The surface covered by the binder, an antibody Fv, takes in the N-terminal strand of a DUF5611 domain-containing protein from Archaea, a loop and the helix that follows it, and one face of the C-terminal helix.

Target sequence: MWDLMQEYDIRRGHHKNIEGDRLPELVREIFGKVNQMDDGFLETSFGALDMLRIKPQDKKVILVDTKMNPGVDEATAGDTIRKYNEFLQRATGFSAKERSKRIQKKAKEGAQ

Starting design: VH: EVTLKESGPALVKPTQTLTLTCTFSGFSLSTVVAIFGWIRQPPGKALEWLANILWVDGMTYNPSLKNRLTISKDTSKNQVVLTMTNMDPVDTATYYCARVYRPRDTVWGQGTMVTVSS VL: DIQMTQSPSSLSASVGDRVTITCLASEDLKKYLAWYQQKPGKAPKLLIYAASTLKSGVPSRFSGSGSGTDYTLTISSLQPEDFATYYCQQLYSYRWTFGGGTKVEIK

In silico complex, binder last:
């Protein structure tokens, strides 16, 4: 039920911070572990994330796929949210507020 | 105990923008994995879903209203906010916010009646 | 989007009657379905979640069944306080949809 694929914009020029081994290293640093999967996604798990899958689509977009366990306690959920937001800020260069605004704009494209 | 309270104007004129706020107590938006939604019900009519906001920066909207709706979170105020543009008398309804933490833990606010009239 | 077809739209029944309300979904909900009771002027009250699990504090005369696309709410012996409107809601997708409602009236 709580599966979500998201496209996150990468701030202009920020893709260099996730090129090559830098993205797997960031994932390991924040979430503690990482596996390279056959489909090109990096995969990990942490706290309330039963699955977190990450793949750069190009220099402008990173794909993030999540499977959540809402049954964890509040402390675990909070720690998961903080680490998820830290990861995305460092990977994309956008704060949580900036990412929310950009996702909002994309969600309304095609309704015009 | 988790509670949700809707707040906003009771009366709005046609063409104006409605802003509704859902204020939560008993938990923090910064530390919860949940879905927050807005639902409305015109007098004597069925429930109609409007929008959801997820902890993972996801927003989903009722397609028939998508270009009129904006949902957002303000974690510093522990609030979820709905904005609906270009109000019309047909939008007269009771507006509810709801939280789905787990299927068994669905909680609704008491609702707030919004009348759209000149 | 997932369409929810609830039937009947209204029914009349006597205290003690067995009442059955159905919801048909346009696709498999994997039992991500809730049933609500709503009385005039009040917010909807959750009765059943996960298609068949009774919410704590809800009388045992209420039961839910079904899977896939077909779901049923049953009131085994209608009581005076059960006269209300009932709604199903699918929570399988993030774009929630509700059934049209079933108004249960005293005969």
């Amino acid at each position: 039920m709580w599966d979500l694929m998201q496209e996150y914009d990468i701030r202009r020029g920020h893709h260099k911070n996730i090129e090559g081994d830098r993205l797997p290293e960031l994932v390991r640093e924040i979430f503690g572990k990482v596996n390279q999967m056959d489909d090109g996604f990096l995969e990990t798990s942490f706290g309330a994330l039963d699955m977190l899958r990450i793949k750069p689509q190009d220099k402008k977009v990173i794909l993030v796929d999540t499977k959540m366990n809402p049954g964890v306690d509040e402390a675990t959920a909070g720690d998961t949210i903080r680490k998820y937001n830290e990861f995305l800020q460092r990977a994309t260069g956008f704060s949580a507020k900036e990412r929310s605004k950009r996702i909002q704009k994309k969600a309304k494209e095609g309704a015009q | 105990e988790v509670t949700l309270k809707e707040s906003g104007p009771a009366l709005v004129k046609p063409t104006q923008t409605l802003t509704l706020t859902c204020t939560f107590s008993g938990f923090s938006l910064s530390t919860v994995v949940a879905i927050f939604g807005w639902i409305r019900q015109p007098p004597g009519k069925a429930l109609e879903w409007l929008a959801n906001i997820l902890w993972v920066d996801g927003m989903t909207y009722n397609p028939s209203l998508k270009n009129r709706l904006t949902i957002s979170k303000d974690t510093s105020k522990n609030q979820v906010v709905l904005t609906m543009t270009n109000m019309d008398p047909v939008d007269t309804a009771t507006y509810y916010c709801a939280r789905v933490y787990r299927p068994r833990d669905t909680v609704w606010g008491q609702g707030t009646m919004v009348t759209v009239s000149s | 989007d997932i369409q929810m077809t609830q039937s009947p739209s209204s029914l009349s029944a006597s205290v003690g009657d067995r009442v059955t309300i159905t919801c048909l979904a346009s696709e498999d909900l994997k039992k991500y379905l809730a049933w609500y009771q709503q009385k005039p002027g009040k917010a909807p009250k959750l009765l059943i979640y996960a298609a068949s699990t009774l919410k704590s504090g809800v009388p045992s005369r209420f039961s839910g069944s079904g899977s896939g696309t077909d779901y049923t709410l049953t009131i085994s012996s209608l009581q005076p306080e059960d006269f209300a409107t009932y709604y199903c809601q699918q929570l399988y997708s993030y774009r929630w949809t509700f059934g049209g409602g079933t108004k249960v009236e005293i005969k």

Every structure and effect described here is computed, and none has experimental confirmation. Binder residues carry the prefix H: (heavy chain) or L: (light chain) and are numbered sequentially along each chain, without an antibody numbering scheme. Unprefixed residues belong to the target. Each variant is made from, and compared with, the best design so far, called the parent.

H:D57V/H:Y101D/H:R102Y on the target: a predicted impairment. In the parent, H:D57 of CDR-H2 forms a salt bridge with R99 and a backbone hydrogen bond to Q6. In CDR-H3, H:Y101 bonds to the V72 backbone and H:R102 rests on P70. The variant cannot be placed reliably, so its contacts are unknown and no single change can be blamed.

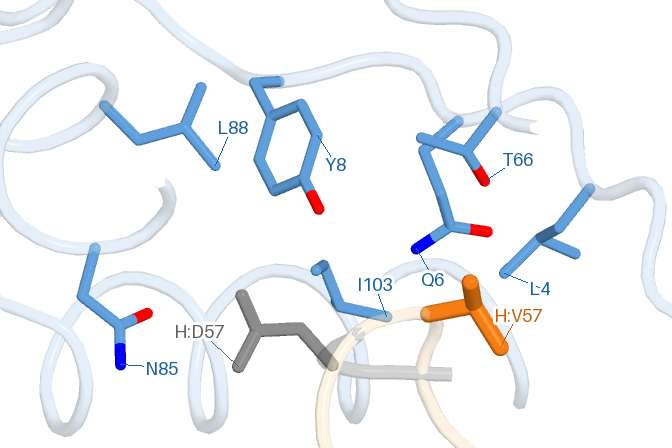
H:D57V laid onto the parent's pose near Q6, Y8 and I103, with the old side chain gray, the new one orange and target residues blue. Dashes in these pictures mark polar contacts in a single prediction; the text goes by what most predictions agree on, which may be fewer bonds.

With H:Y61H, the binder is expected to hold the target less avidly. The CDR-H2 tyrosine lies against Q104 and hydrogen-bonds to it. The shorter histidine may fail to reach that residue, although the variant's position is too uncertain to tell. The starting design remains the parent.

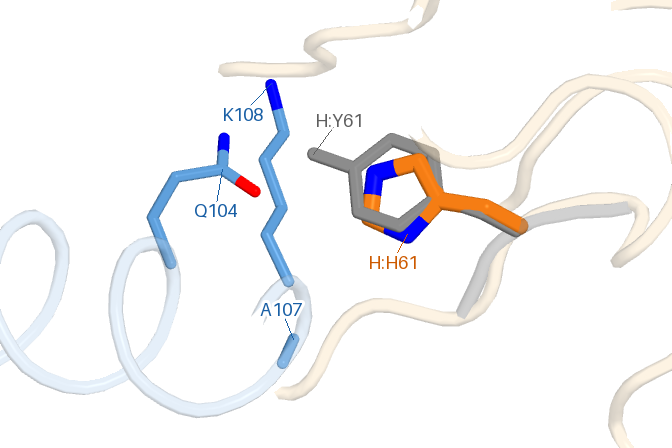
H:Y61H laid onto the parent's pose, beside Q104, A107 and K108.

The computed annotation for H:V56N/L:Y94T is strongly affinity-enhancing. The binder shifts on the target. In CDR-H2, H:N56 keeps the contact with Y84 but directs its backbone hydrogen bond to Q6 instead of Y8, while in CDR-L3 the small threonine meets W2 where tyrosine met L4. H:D57 trades its R99 salt bridge for a hydrogen bond to S100. The benefit may come from this new seating, and neither change is isolated. Both are carried forward.

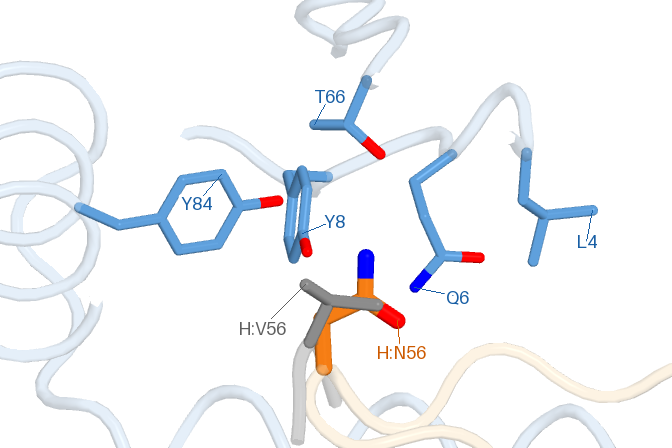
H:V56N among L4, Q6, Y8, T66 and Y84.

If H:I35W/H:M59F is made, binding is predicted to be poorer. H:I35 in CDR-H1 sits against W2, whereas the larger tryptophan only grazes W2 and D3. H:F59 in CDR-H2 adds I103 and Q104 to the methionine's contact with A107, but H:L54 leaves L4 and H:D57 loses its bond to S100. The added bulk may unsettle these neighbors.

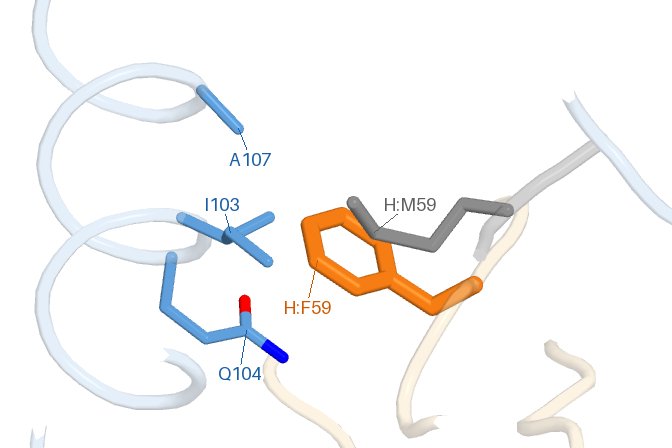
H:M59F beside I103, Q104 and A107.

H:I35M on the target: a predicted improvement. Methionine lies against W2 as isoleucine did. Elsewhere, hydrogen bonds appear from the H:N56 side chain to Q6 and from L:Y32 to N69, although H:L54 parts from L4. A flexible, unbranched side chain may fit the indole better and let the surrounding loops settle. This variant becomes the parent.

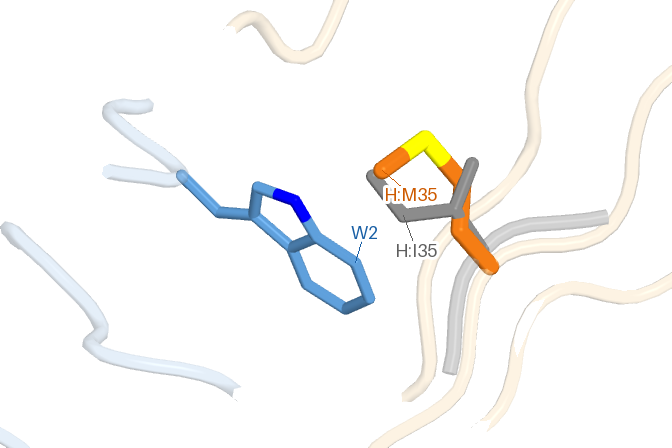
H:I35M next to W2.

With H:W55F/H:N56Q, the binder is expected to bind far less avidly. H:W55 in CDR-H2 spans M68, I81 and Y84, and the smaller phenylalanine gives up Y84. H:Q56 abandons the asparagine's hydrogen bonds to Q6 for others to Y8 and T66, and the bonds from H:Y101 to E74 and L:Y32 to N69 disappear. The new contacts apparently do not replace the old, though either change could be responsible.

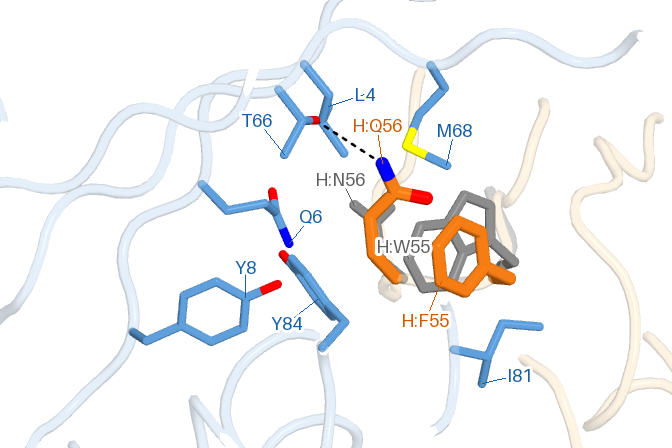
H:W55F/H:N56Q with Q6, Y8, T66, M68, I81 and Y84.

The computed annotation for H:V33N is affinity-reducing. H:V33 in CDR-H1 occupies a hydrophobic patch formed by W2, M68, P70, A77 and I81. Asparagine retains only M68 and A77 and makes no hydrogen bond, so its amide probably sheds water without compensation. The H:N56 side chain also loses its bond to Q6.

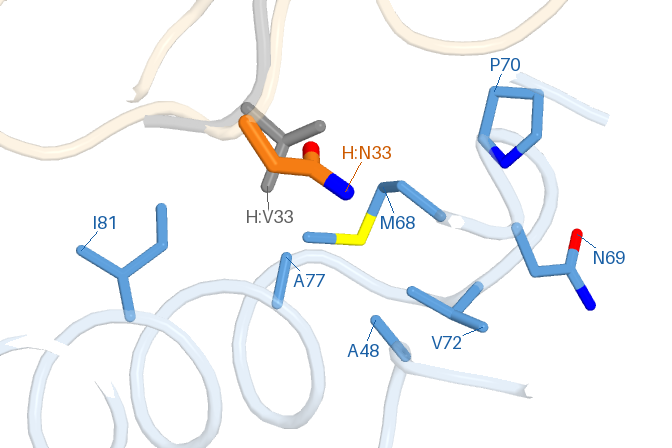
H:V33N near M68, P70, V72, A77 and I81.

If H:G58T/H:V100F is made, modelled binding is poorer. Threonine, like the CDR-H2 glycine it replaces, only brushes L4 and Q6, and phenylalanine in CDR-H3 meets W2 as valine did. The losses lie elsewhere: H:N56 gives up its side-chain bond to Q6 and its contact with Y84, and H:Y101 its bond to E74. Each larger residue may disturb its immediate neighbor.

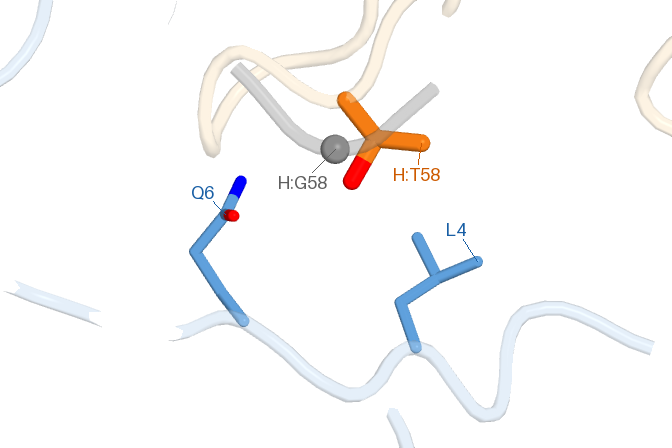
H:G58T beside L4 and Q6.

H:M35V on the target: a predicted impairment. Valine still reaches W2, but the binder moves, and H:N56 loses both backbone and side-chain bonding to Q6. Methionine thus outperforms both β-branched residues here, which suggests that its reach and flexibility help to position the binder.

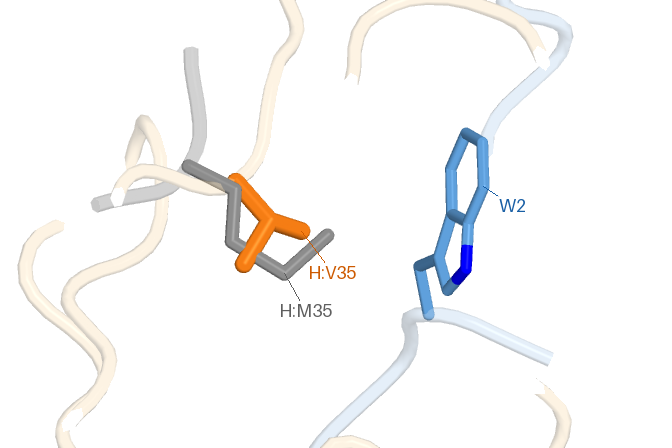
H:M35V next to W2.

With H:D57Q, the binder is predicted to bind less avidly. Glutamine preserves the aspartate's hydrogen bond to S100 and its contacts with S100 and I103, and H:L54 regains L4, so the contacts do not explain the result. One possibility is that a negative charge suits this lysine- and arginine-rich helix even without a direct salt bridge.

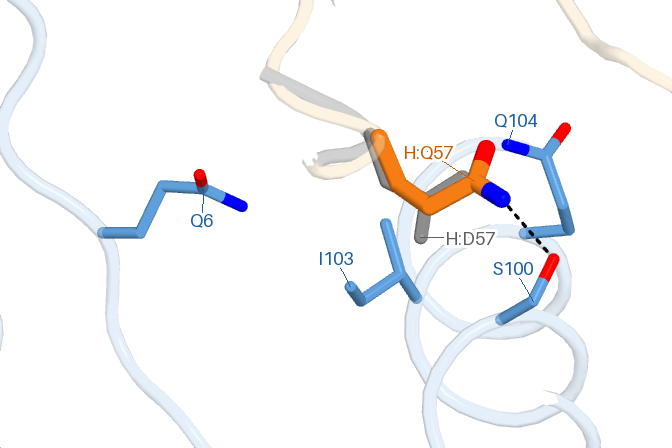
H:D57Q with Q6, S100, I103 and Q104.

The computed annotation for H:P103G is affinity-enhancing. The CDR-H3 proline rests on P70, whereas glycine only skims W2 and P70. In exchange, H:L54 settles against W2 and L4, and H:D57 gains a hydrogen bond to Q104. Removing the rigid ring may allow a closer fit across the rest of the interface. The change is carried forward.

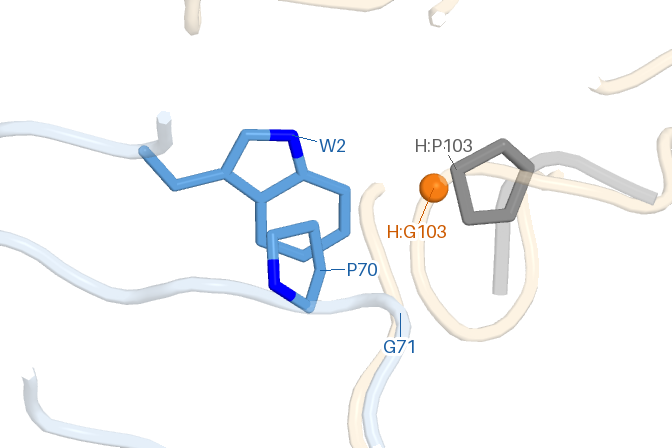
H:P103G near W2, P70 and G71.

If H:V33N is made in this new parent, binding is expected to be poorer. This time the amide finds partners in the backbone of P70 and V72, and H:R102 bonds to the backbone of G71. However, the valine's hydrophobic contacts all vanish, and CDR-H3 loses packing against D73 and E74. The new hydrogen bonds seem insufficient to pay for uncovering the patch around M68 and I81.

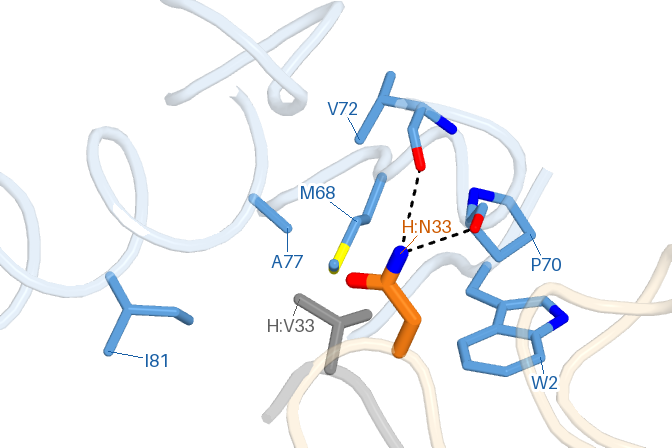
H:V33N with W2, M68, P70, V72, A77 and I81.

H:V32L/H:V33N/H:V100T on the target: a predicted improvement. H:V32 in CDR-H1 scarcely reaches I81, but the longer leucine covers M68, A77, T80 and I81. H:N33 lies on P70 and bonds to the backbone of P70 and V72, and H:T100 makes fuller contact with W2 than the parent's valine. H:N56 gains a hydrogen bond to Y84, while H:Y101 lets go of E74. Leucine plausibly takes over the hydrophobic role of H:V33, which would explain why an asparagine that is unfavorable alone is accommodated here. The individual contributions are unresolved, and all three changes enter the parent.

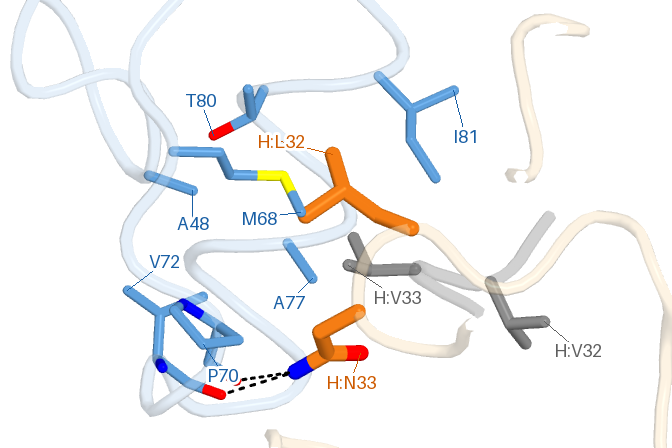
H:V32L/H:V33N with M68, P70, V72, A77, T80 and I81.

With H:L32I/H:W55F/H:G103S, the binder is expected to bind less avidly. Isoleucine and phenylalanine touch the same target residues as their predecessors, and serine adds a hydrogen bond to W2. Yet the H:N56 side chain releases Q6, and framework residue H:T70 leaves A107 and A111. Altered side-chain shapes or the loss of glycine's flexibility could underlie these effects.

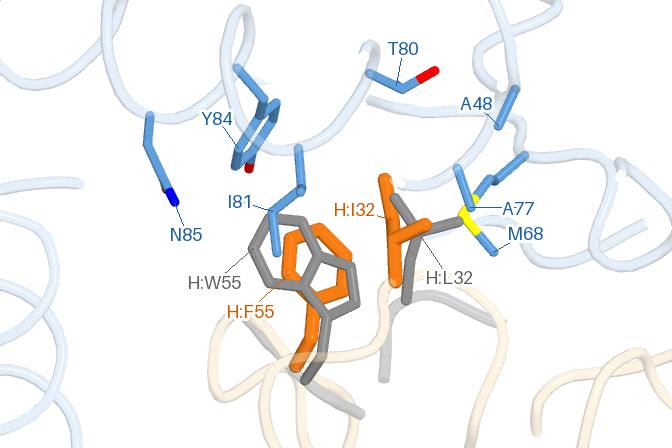
H:L32I/H:W55F with M68, A77, T80, I81 and Y84.

The computed annotation for H:G58I is strongly affinity-reducing. Isoleucine presses against L4 and Q6, which glycine hardly contacts, but H:N56 loses its side-chain bonds to Q6 and Y84, and H:N33 its bond to V72. A branched side chain may crowd the target's strand or disfavor a loop shape that glycine permits. Either reading also fits the earlier variant containing H:G58T.

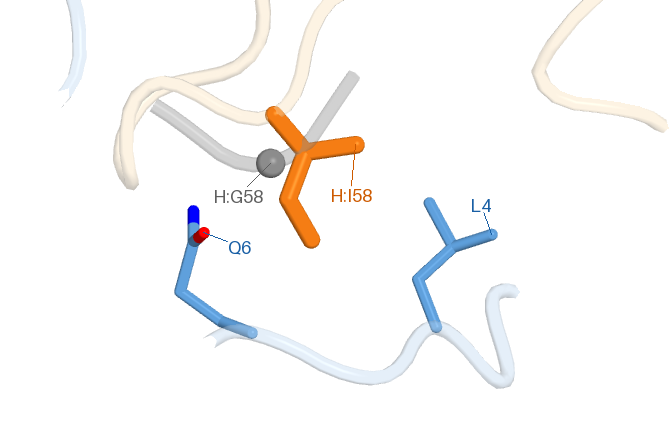
H:G58I beside L4 and Q6.

If H:L32V/H:D57G/L:S93D is made, binding is predicted to be far poorer. Valine withdraws from the hydrophobic patch, now with no H:V33 to cover for it. Glycine removes the bonds from H:D57 to S100 and Q104. In CDR-L3, a serine at the fringe of M1 and W2 becomes an aspartate close to the like-charged D3. Each is a plausible cost, and their shares are unknown.

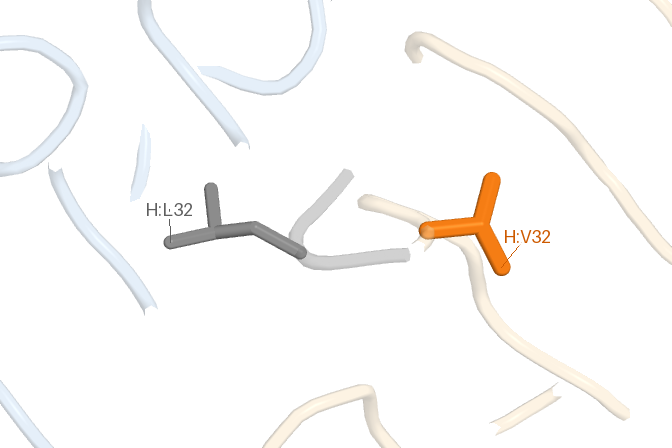
H:L32V, with the parent laid onto the variant's pose and no target residue near enough to be drawn.

H:N56Q/H:R102F on the target: a large predicted impairment. Glutamine keeps the backbone bond to Q6 and touches L4, but lacks the asparagine's side-chain bonds to Q6 and Y84, perhaps because it is one methylene too long. Phenylalanine lies against W2 and P70 and cannot reproduce the arginine's hydrogen bonds to the backbone of G71 and V72. Both changes trade polar contacts for packing, and either may dominate.

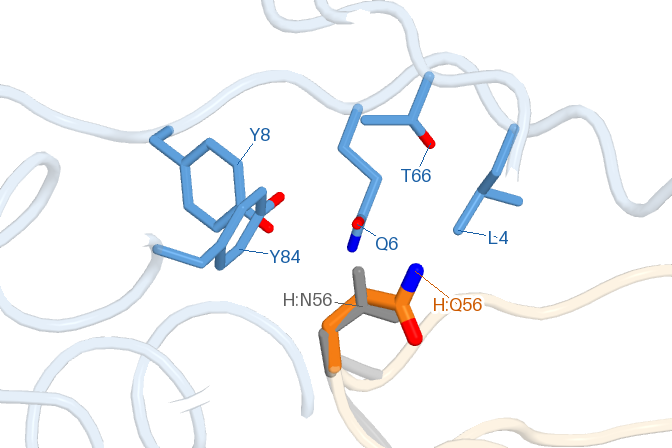
H:N56Q among L4, Q6, Y8, T66 and Y84.

With L:Y92A, the binder is expected to bind much as before. This CDR-L3 position loses its side-chain contact with M1 but keeps the hydrogen bond between the two backbones, and H:W55 picks up N85. The ring therefore appears dispensable. The parent is retained.

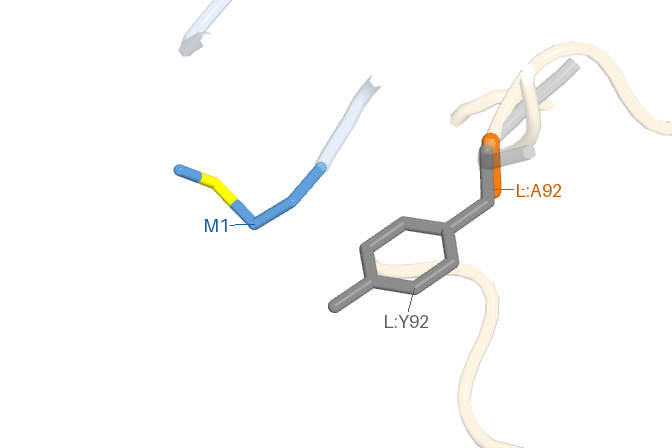
L:Y92A next to M1.

The best design overall carries H:V32L/H:V33N/H:I35M/H:V56N/H:V100T/H:P103G/L:Y94T. It is predicted to bind far better than the starting design, and its interface is modelled with confidence.

Final design: VH: EVTLKESGPALVKPTQTLTLTCTFSGFSLSTLNAMFGWIRQPPGKALEWLANILWNDGMTYNPSLKNRLTISKDTSKNQVVLTMTNMDPVDTATYYCARTYRGRDTVWGQGTMVTVSS VL: DIQMTQSPSSLSASVGDRVTITCLASEDLKKYLAWYQQKPGKAPKLLIYAASTLKSGVPSRFSGSGSGTDYTLTISSLQPEDFATYYCQQLYSTRWTFGGGTKVEIK

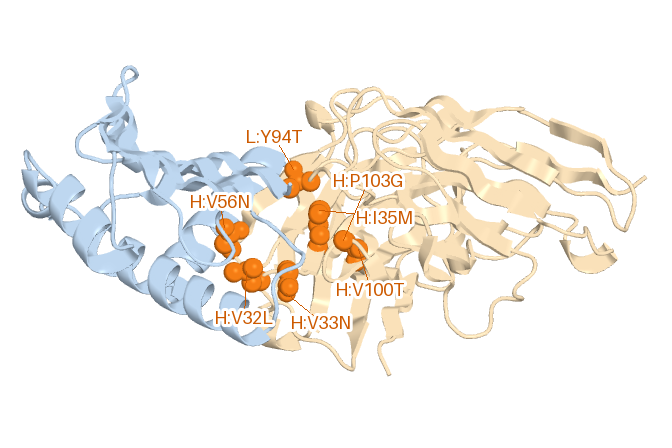
The whole final complex, with the target pale blue, the binder pale orange and the side chains that differ from the start as orange spheres.

The predictions favor hydrophobic cover for M68, A77, T80, I81 and Y84, supplied by H:L32 and H:W55, next to polar side chains, H:N33 and H:R102, that bond to the backbone of the P70–V72 loop. H:N33 is favored only in the company of H:L32 and H:T100, and valine does better without them. Around W2, the preferred arrangement combines the flexible H:M35 with H:L54, the small H:T100 and L:T94, and the minimal H:G103. In CDR-H2, it pairs the short amide of H:N56, facing Q6 and Y84, with the acidic H:D57, facing S100 and Q104. H:M59 and H:T70 extend the contact along the C-terminal helix, while L:Y92 seems to need only its backbone.

The same predictions argue against a branched side chain in place of H:G58 or H:M35, a neutral replacement for H:D57, and any polar change that leaves the hydrophobic patch bare. Histidine in place of H:Y61 is disfavored in the starting design. Less certainly, because these changes occur only in combination, they also argue against lengthening H:N56, shrinking H:W55, making H:R102 aromatic or placing an acid near D3.